Engineer: The target is a DUF2255 family protein from a Chloroflexota bacterium.

Target sequence: MARETTLQRLRSSREVNITVKGRRSGRDISLPVWFVLDEGRSSLWLLPIRGSRSPWFRNLEADPQVRLEVGGESLSARASVQRDPAVVQDIVERFKARYTAREFERYYSGVDVAIEVPLSHGG

Starting antibody Fv, numbered sequentially along each chain: VH: EVQLVESGGGLVQPGGSLRLSCAASGFNLEYYEIHWVRQAPGKGLEWVAYIFVQAGKSSYADSVKGRFTISADTSKNTAYLQMNSLRAEDTAVYYCARGKGFGGAYGGYGLGYWGQGTLVTVSS VL: DIQMTQSPSSLSASVGDRVTITCRASQSIGNYLAWYQQKPGKAPKLLIYSASSLYSGVPSRFSGSRSGTDFTLTISSLQPEDFATYYCQQSSFSDTYTFGQGTKVEIK

The two are predicted to dock like this:
Amino acid sequence: MARETTLQRLRSSREVNITVKGRRSGRDISLPVWFVLDEGRSSLWLLPIRGSRSPWFRNLEADPQVRLEVGGESLSARASVQRDPAVVQDIVERFKARYTAREFERYYSGVDVAIEVPLSHGG
Amino acid sequence: EVQLVESGGGLVQPGGSLRLSCAASGFNLEYYEIHWVRQAPGKGLEWVAYIFVQAGKSSYADSVKGRFTISADTSKNTAYLQMNSLRAEDTAVYYCARGKGFGGAYGGYGLGYWGQGTLVTVSS
Amino acid sequence: DIQMTQSPSSLSASVGDRVTITCRASQSIGNYLAWYQQKPGKAPKLLIYSASSLYSGVPSRFSGSRSGTDFTLTISSLQPEDFATYYCQQSSFSDTYTFGQGTKVEIK
């Protein structure tokens, strides 16, 4: 029920708020990010804007627990890092399809990792 | 609550330099565009520059390129505008403003939060 | 560079009037257009973003529209607090942010 509501909110939203733990401070770090849904895998994909050099990615590497928030709904999950260039390039193409190549190329550089966040945890 | 507070304005002679500060609170400045917009006395708004720390990007209006440098110190949650080779036409109230984060609607997300401004006067 | 041309430069109106302000972009900018209100001695306030989206807390009498490179801000029934200067801004289209020259709305 809460999971279905969260999925509905993600389908209708162009951004999601993520929270990761700061690796030095231990405090929560929250920011809005783009995402693409992968409904076949029951997951969503994130791309750090400067790849593995992005500060929030380095926090996620230290603690892969991430909270997603959209439309008043939230979900916590353990993210996984994908470094295979073929996988990363596939996710980049999905982002370009969703957000346009122009907007993607305006801000993204050095994208060398993709982050998968499961939306369905053994449940 | 989101707040932006400018400081560092004052009187300076032509050819001089000045550094403005924009202290942000209520949000992490790293994840939003931070803009400087100026308004000469009795005139309209003129966009000056932005920085987007997360993307490693900044941009400047042609009128200030080569003379002004925008920067940020994320540990202090503060943006700066270093203004060199100042001219009389740089006299204005300087506002900092928060633009879009990485989300938001297509078609741009205007400047939703503004400081109260700091006056820079360039005069002999 | 993208130029934003506002018209009129000023207008006089009475409380209750319908007011229309126009902004033209020198080239296509899609929906990358914002409208601001500014009162003397105050910072600008965002009214409309993405050409037609109403910003949080802005009264519904304000609306924005686009036809090609022409953008319109409409105040359906002018209120005393609406006497101000209005600016359009191309926002984020070309990595720069160009304002129009402004439109002053004055009491008749």

Analyst: All structures and outcomes here are computed, and none has experimental confirmation.

Engineer: Evaluate heavy-chain Tyr31Ser/Gly56Ser/Phe102Met: is it predicted to bind better, worse or the same?

Analyst: Worse. In the baseline, heavy-chain Tyr31 rests on target Ile29 and Leu31, Gly56 grazes target Arg50, and Phe102 lies against target Trp34, Ile49, Tyr107 and Tyr108. The mutant cannot be placed reliably. Losing two rings from hydrophobic surfaces is a plausible cause, but the mutations cannot be judged separately.

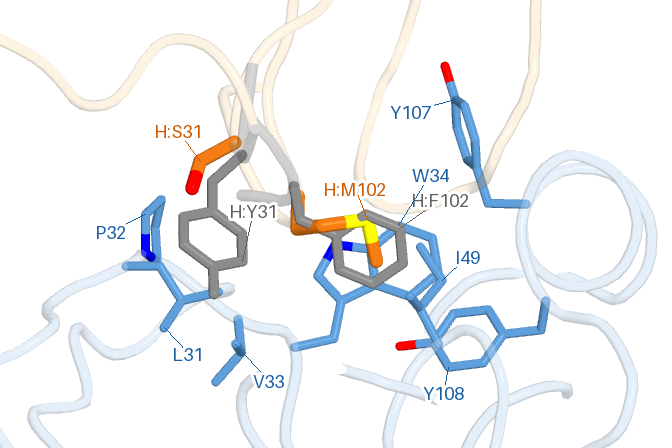
Heavy-chain Phe102Met and Tyr31Ser near target Leu31, Trp34, Ile49 and Tyr107, with old side chains gray, new ones orange and target residues blue. Each close-up shows one of several predicted models, with close polar atoms joined by dashes; a bond that most other predictions lack is treated as absent in the text.

Engineer: Should I prioritize heavy-chain Phe102Thr when choosing which binders to make?

Analyst: No particular reason; predicted binding is about the same, so the baseline stays. The smaller threonine only brushes target Leu31, Pro32, Val33 and Ile49, and heavy-chain Ala55 loses its hold on target Ile49 and Tyr107. The contacts don't explain why this costs so little, but the ring at 102 appears dispensable.

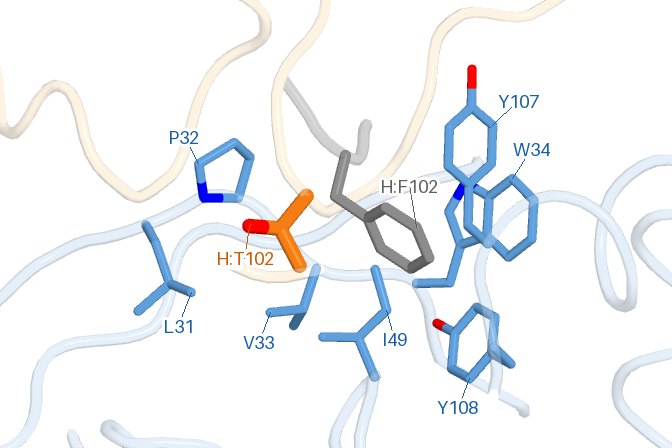
Heavy-chain Phe102Thr with target Pro32, Val33, Trp34 and Ile49.

Engineer: Is this binder improved by heavy-chain Phe52Leu/Gly103Ser with light-chain Ser94Pro?

Analyst: It appears not; predicted binding worsens. Heavy-chain Phe52, in CDR-H2, normally meets target Tyr107, and the Gly103 backbone in CDR-H3 hydrogen-bonds to target Glu15. Light-chain Ser94 has no consistent partner. No dependable pose emerges for the mutant. The missing ring could matter, as could reduced flexibility in either loop.

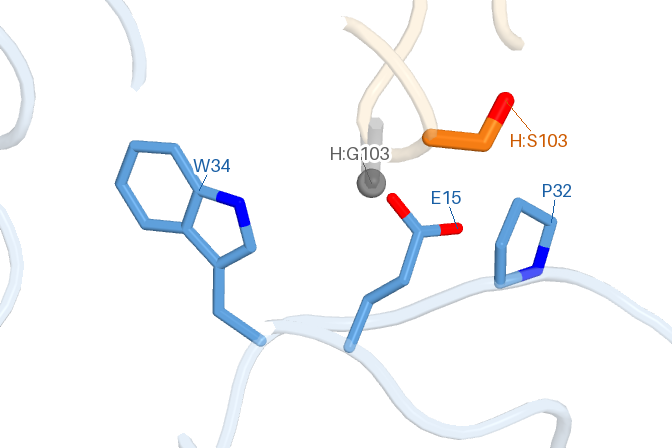
Heavy-chain Gly103Ser beside target Glu15, Pro32 and Trp34.

Engineer: Classify heavy-chain Phe102Tyr as affinity-enhancing, affinity-reducing or neutral.

Analyst: Affinity-reducing, by prediction. Adding just a hydroxyl to the ring that sits against target Trp34, Ile49, Tyr107 and Tyr108 leaves the pose uncertain. Threonine is tolerated here, so a hydroxyl as such is unlikely to be the problem. More likely, the longer, rigid side chain fits poorly.

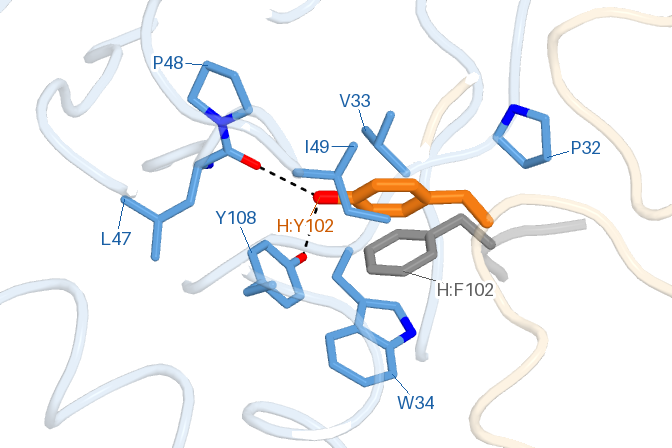
Heavy-chain Phe102Tyr among target Pro32, Trp34, Ile49 and Tyr108.

Engineer: How does heavy-chain Ala55Gln with light-chain Phe93Leu compare: better, worse or equivalent?

Analyst: It is a worse binder in the prediction. Heavy-chain Ala55 tucks against target Ile49 and Tyr107, while light-chain Phe93 lies on target Arg102 and hydrogen-bonds to it through the backbone. The new complex is too uncertain to read. Glutamine may crowd the alanine's spot, or leucine may miss the ring's attraction to arginine.

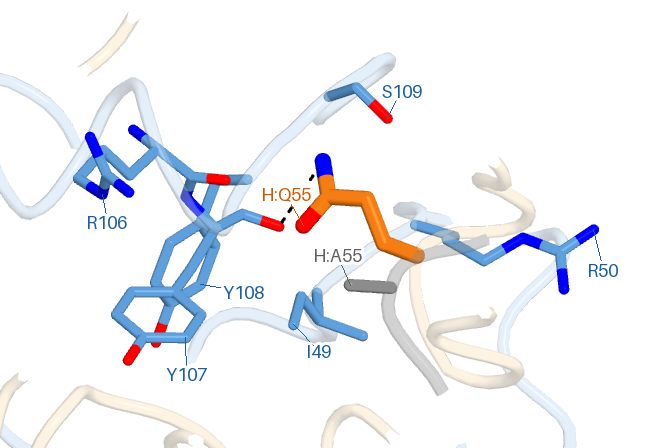
Heavy-chain Ala55Gln near target Ile49, Arg50 and Tyr107.

Engineer: Does heavy-chain Gly56Leu/Lys100Leu/Phe102Arg deserve priority?

Analyst: Yes; predicted binding rises, and this design becomes the baseline. Leu56 now presses against target Arg50, which glycine hardly reached, and heavy-chain Ala105 gains contact with target Trp34. Leucine can lie along the nonpolar stem of an arginine, which may help, though no mutation is isolated.

There are losses too. Leu100 gives up the lysine's hydrogen bond and packing with target Tyr107, and Arg102 only skims target Glu15, Pro32, Val33, Trp34 and Ile49. Heavy-chain Ala55 leaves target Ile49 and Tyr107, and light-chain Tyr32 loses its hydrogen bond to target Arg102.

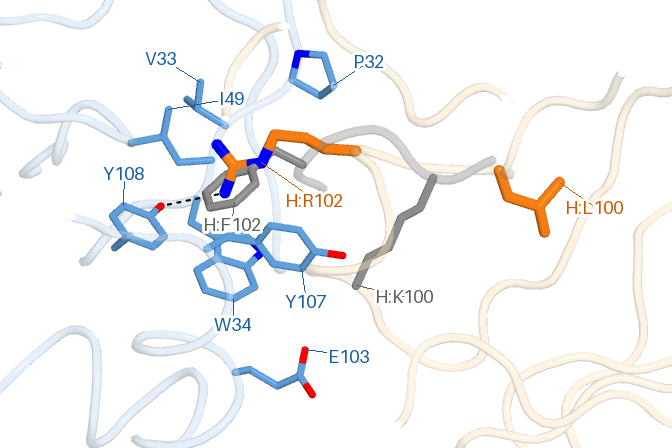
Heavy-chain Phe102Arg and Lys100Leu with target Trp34, Ile49, Glu103 and Tyr107.

Engineer: Does heavy-chain Tyr31Arg/Tyr32His/Leu56Phe improve on that?

Analyst: It appears not; predicted binding is far worse. In the baseline, heavy-chain Tyr31 and Tyr32 cover target Ile29, Leu31 and Pro32, and Leu56 meets target Arg50. The mutant has no trustworthy pose. Charged and more polar side chains probably suit that hydrophobic strand poorly, although Phe56 may also contribute.

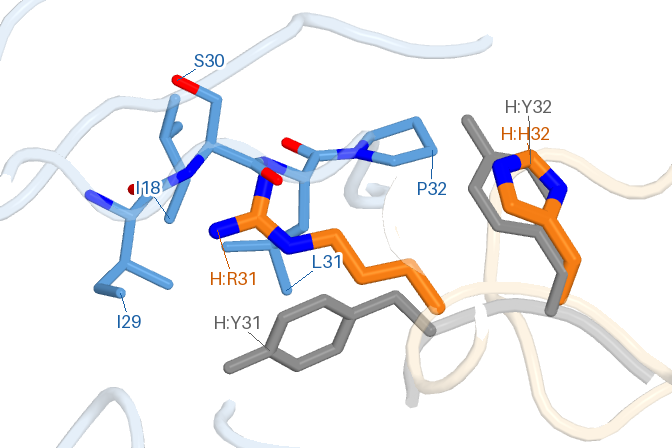
Heavy-chain Tyr31Arg and Tyr32His, laid onto the baseline pose, beside target Ile29, Leu31 and Pro32.

Engineer: How would you classify heavy-chain Glu30Phe/Phe52Leu?

Analyst: Strongly affinity-reducing in the prediction. Heavy-chain Glu30 just reaches target Pro55, and Phe52 now sits on both target Ile49 and Tyr107. With the mutations, the antibody finds no convincing position. Both designs containing Leu52 fare poorly, which suggests that a ring is useful there, but each carries other changes.

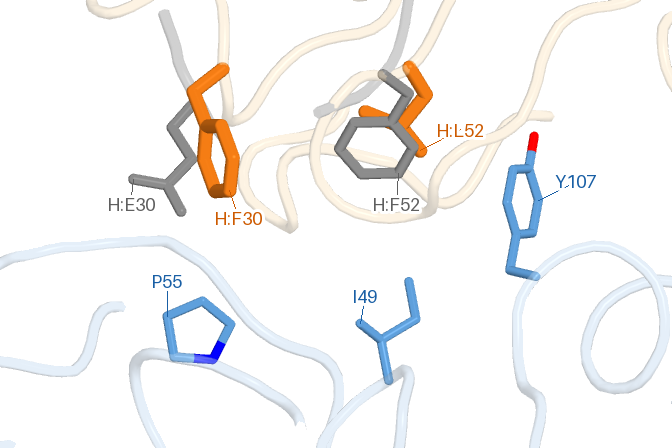
Heavy-chain Phe52Leu and Glu30Phe with target Ile49, Pro55 and Tyr107.

Engineer: Evaluate heavy-chain Tyr32Trp/Leu56Met with light-chain Tyr32Leu.

Analyst: A far worse binder, as modelled. The original heavy-chain residues contact target Pro32 and Arg50, respectively, while light-chain Tyr32 both packs against and hydrogen-bonds to target Glu103. Leucine has no hydroxyl to offer that glutamate, and tryptophan demands more room. Either could matter, but without a credible pose the cause stays open.

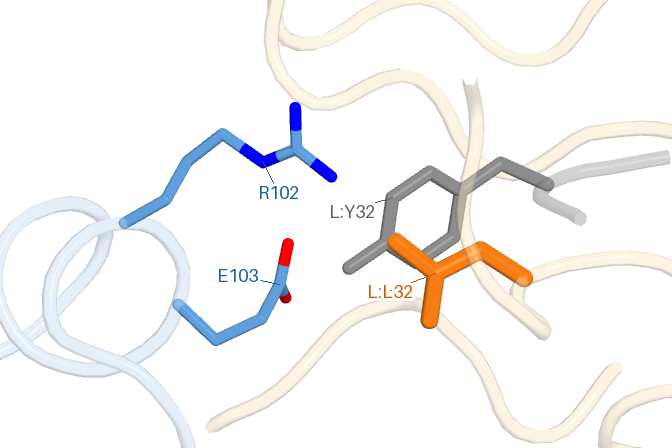
Light-chain Tyr32Leu beside target Arg102 and Glu103.

Engineer: Should I prioritize heavy-chain Arg102Leu?

Analyst: Yes; predicted binding rises, and this is the new baseline. Arginine makes only glancing contacts, whereas Leu102 settles onto target Trp34 and forms a backbone hydrogen bond to target Glu15. Heavy-chain Ala105 loses its own contact with that tryptophan. This mutation stands alone, so it earns the credit. A medium-sized nonpolar side chain likely fits this largely hydrophobic patch better than a long, charged one.

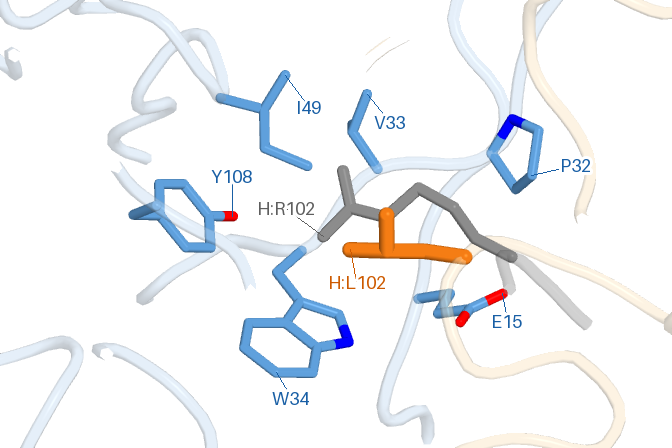
Heavy-chain Arg102Leu with target Glu15, Trp34, Ile49 and Tyr108.

Engineer: Is the binder improved by heavy-chain Glu30Trp/Gly107Ala?

Analyst: It appears not; predicted binding drops sharply, and the pose becomes unreliable. Heavy-chain Glu30 has only marginal contact with target Pro55, and Gly107 has no lasting contact, so lost interactions explain little. A bulky ring at 30 again accompanies a large drop, but alanine could also disturb a CDR-H3 shape that depends on glycine.

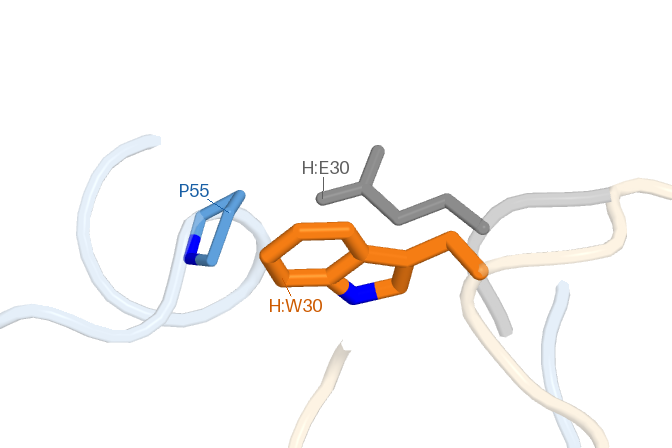
Heavy-chain Glu30Trp near target Pro55.

Engineer: Classify light-chain Asp95Pro for its effect on affinity.

Analyst: Predicted to be affinity-reducing. In this baseline, light-chain Asp95 forms a salt bridge with target Arg106, while proline makes no steady contact. Heavy-chain Tyr106 picks up target Trp34, but that does not compensate. The lost charge pair is a likely cause, and proline may also constrain CDR-L3.

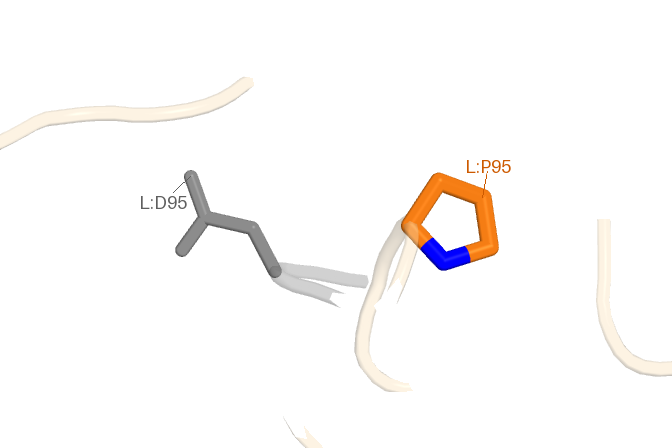
Light-chain Asp95Pro, with the old binder laid onto the new pose and no target residue close enough to be drawn.

Engineer: Is heavy-chain Tyr32Phe better, worse or equivalent?

Analyst: About equivalent in predicted binding, so the baseline keeps tyrosine. Both rings rest on target Pro32. Aromatic faces pair well with proline, and the hydroxyl seems to add little here.

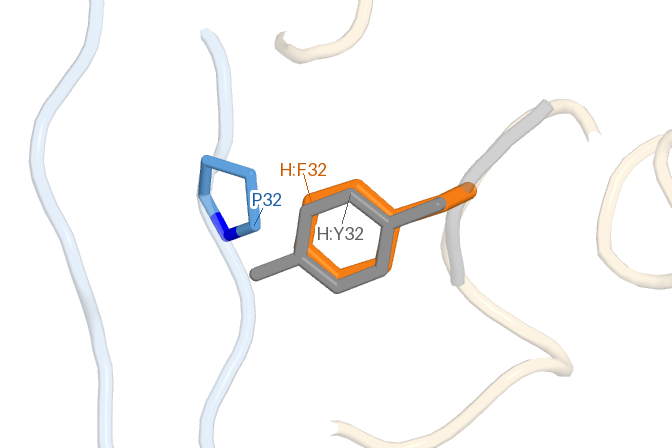
Heavy-chain Tyr32Phe against target Pro32.

Engineer: Should heavy-chain Leu102Pro be a priority?

Analyst: No, deprioritize it; predicted binding falls. Proline touches target Pro32 but loses the leucine's packing on target Trp34 and its backbone hydrogen bond to target Glu15. Proline has no backbone NH to donate and has a shorter reach, which could account for both losses.

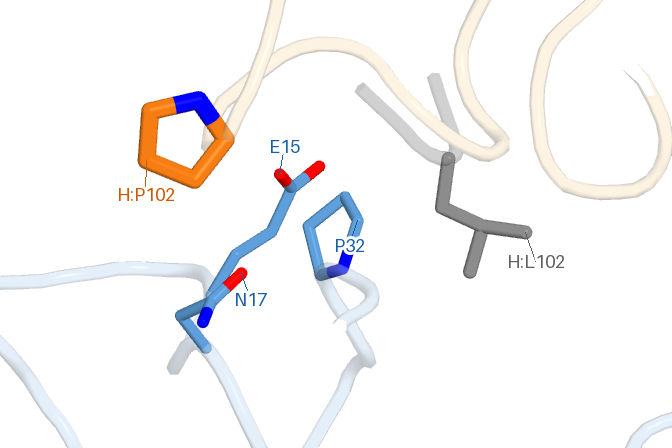
Heavy-chain Leu102Pro near target Glu15, Asn17 and Pro32, with the old binder laid onto the new pose.

Engineer: Is the binder improved by heavy-chain Phe52His with light-chain Tyr97Met?

Analyst: It appears so; predicted binding strengthens, and both mutations enter the baseline. Heavy-chain His52 keeps a ring against target Tyr107 but lets go of target Ile49. Light-chain Met97 drops the tyrosine's faint contact with target Arg106.

The gains lie elsewhere: heavy-chain Lys57 packs against target Arg106 and Tyr107, and heavy-chain Asn28 hydrogen-bonds to the backbone of target Ser30. The slimmer side chains may let the loops seat differently, but neither mutation can claim the gain alone.

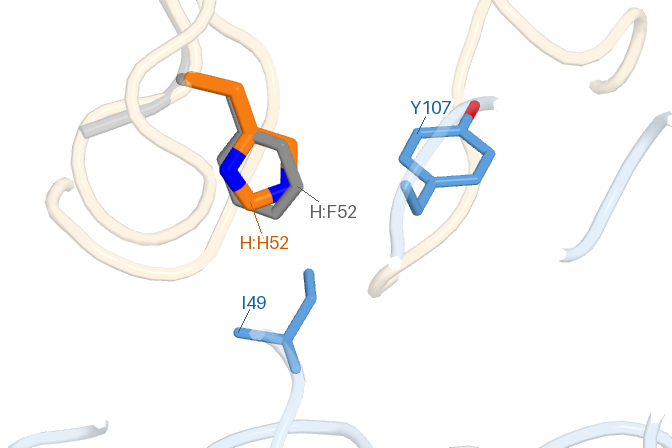
Heavy-chain Phe52His with target Ile49 and Tyr107.

Engineer: Classify heavy-chain Tyr109Phe: enhancing, reducing or neutral?

Analyst: Affinity-reducing, according to the prediction. Heavy-chain Tyr109 hydrogen-bonds to target Arg14 and Glu103 and leans on that arginine. Phenylalanine loses these interactions and instead lies against target Glu103, Arg106 and Tyr107.

Other heavy-chain contacts shift as well. Glu33 forms a salt bridge with target Arg106, and Tyr50 packs there as Lys57 leaves. Tyr31 trades target Ile29 for Pro32, and Asn28 loses target Ser30. The hydroxyl seems to help anchor the pose, unlike the one on heavy-chain Tyr32.

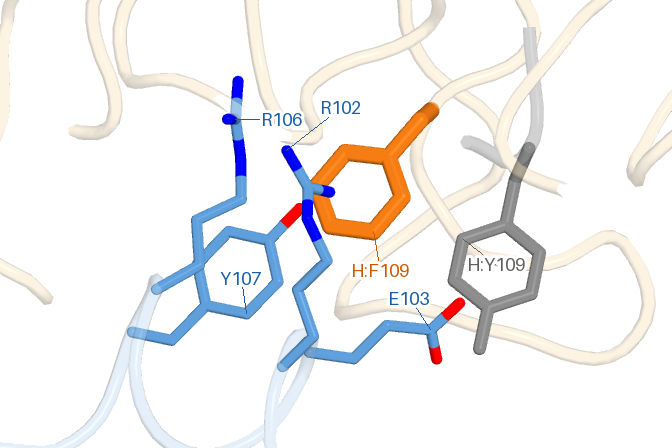
Heavy-chain Tyr109Phe near target Glu103, Arg106 and Tyr107, with the old binder laid onto the new pose.

Engineer: Evaluate heavy-chain Tyr106Thr against the baseline.

Analyst: Predicted to be a far worse binder. Heavy-chain Tyr106 lies against target Arg106 and Tyr107, with a backbone hydrogen bond to the arginine. Threonine keeps no stable contact. Heavy-chain Lys57 also leaves both residues, and heavy-chain Leu102 exchanges target Tyr108 for Val33.

Target Arg106 gains salt bridges with heavy-chain Glu33 and light-chain Asp95, but they do not make up the loss. The large ring probably supports the surrounding packing in a way that threonine cannot.

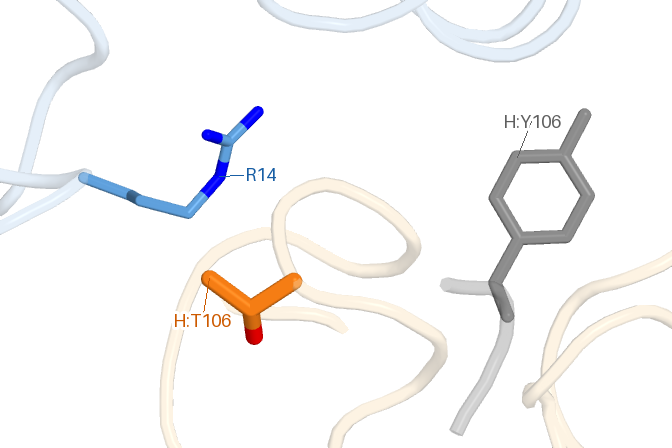
Heavy-chain Tyr106Thr near target Arg14, with the old binder laid onto the new pose.

Engineer: Which design is best overall?

Analyst: The one carrying heavy-chain Phe52His/Gly56Leu/Lys100Leu/Phe102Leu and light-chain Tyr97Met. It is predicted to bind far better than the starting antibody, and its interface is modelled with confidence.

Its sequence is: VH: EVQLVESGGGLVQPGGSLRLSCAASGFNLEYYEIHWVRQAPGKGLEWVAYIHVQALKSSYADSVKGRFTISADTSKNTAYLQMNSLRAEDTAVYYCARGLGLGGAYGGYGLGYWGQGTLVTVSS VL: DIQMTQSPSSLSASVGDRVTITCRASQSIGNYLAWYQQKPGKAPKLLIYSASSLYSGVPSRFSGSRSGTDFTLTISSLQPEDFATYYCQQSSFSDTMTFGQGTKVEIK

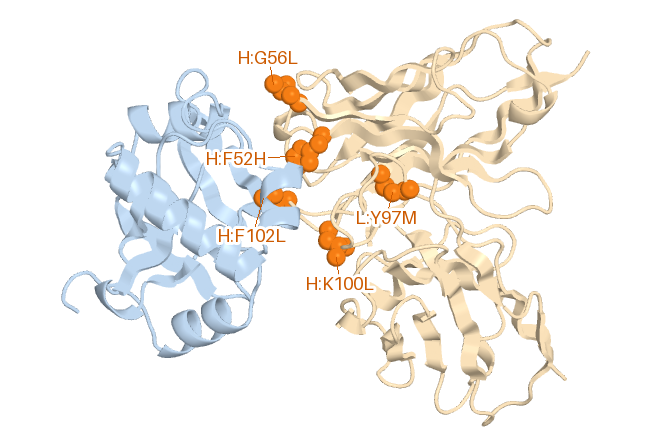
The whole final complex, with the target pale blue, the binder pale orange and side chains that differ from the start as orange spheres.

Engineer: What does this target want from a binder?

Analyst: The predictions favor close coverage of target Arg106 and Tyr107. Heavy-chain Tyr106 and Lys57 pack against both, while heavy-chain His52 and Glu33 meet the tyrosine with a ring and a hydrogen bond. Backbone hydrogen bonds from CDR-H3 and CDR-L3 surround the pair.

Nearby, they favor leucine at heavy-chain 102, against target Trp34, Ile49 and Tyr108, with a backbone free to bond to target Glu15. Heavy-chain 109 needs its tyrosine hydroxyl for target Arg14 and Glu103, whereas either tyrosine or phenylalanine serves at heavy-chain 32 over target Pro32. Light-chain 95 does better as aspartate than as proline.

With less certainty, they favor heavy-chain Tyr31 over target Ile29 and Leu31, heavy-chain Leu56 on target Arg50, and light-chain Tyr32 and Phe93 around target Arg102 and Glu103.

They disfavor tyrosine or proline at heavy-chain 102, removing the hydroxyl at 109, and shrinking 106 to threonine. Large rings at heavy-chain 30 and leucine at heavy-chain 52 are also suspect, although they appear only alongside other mutations.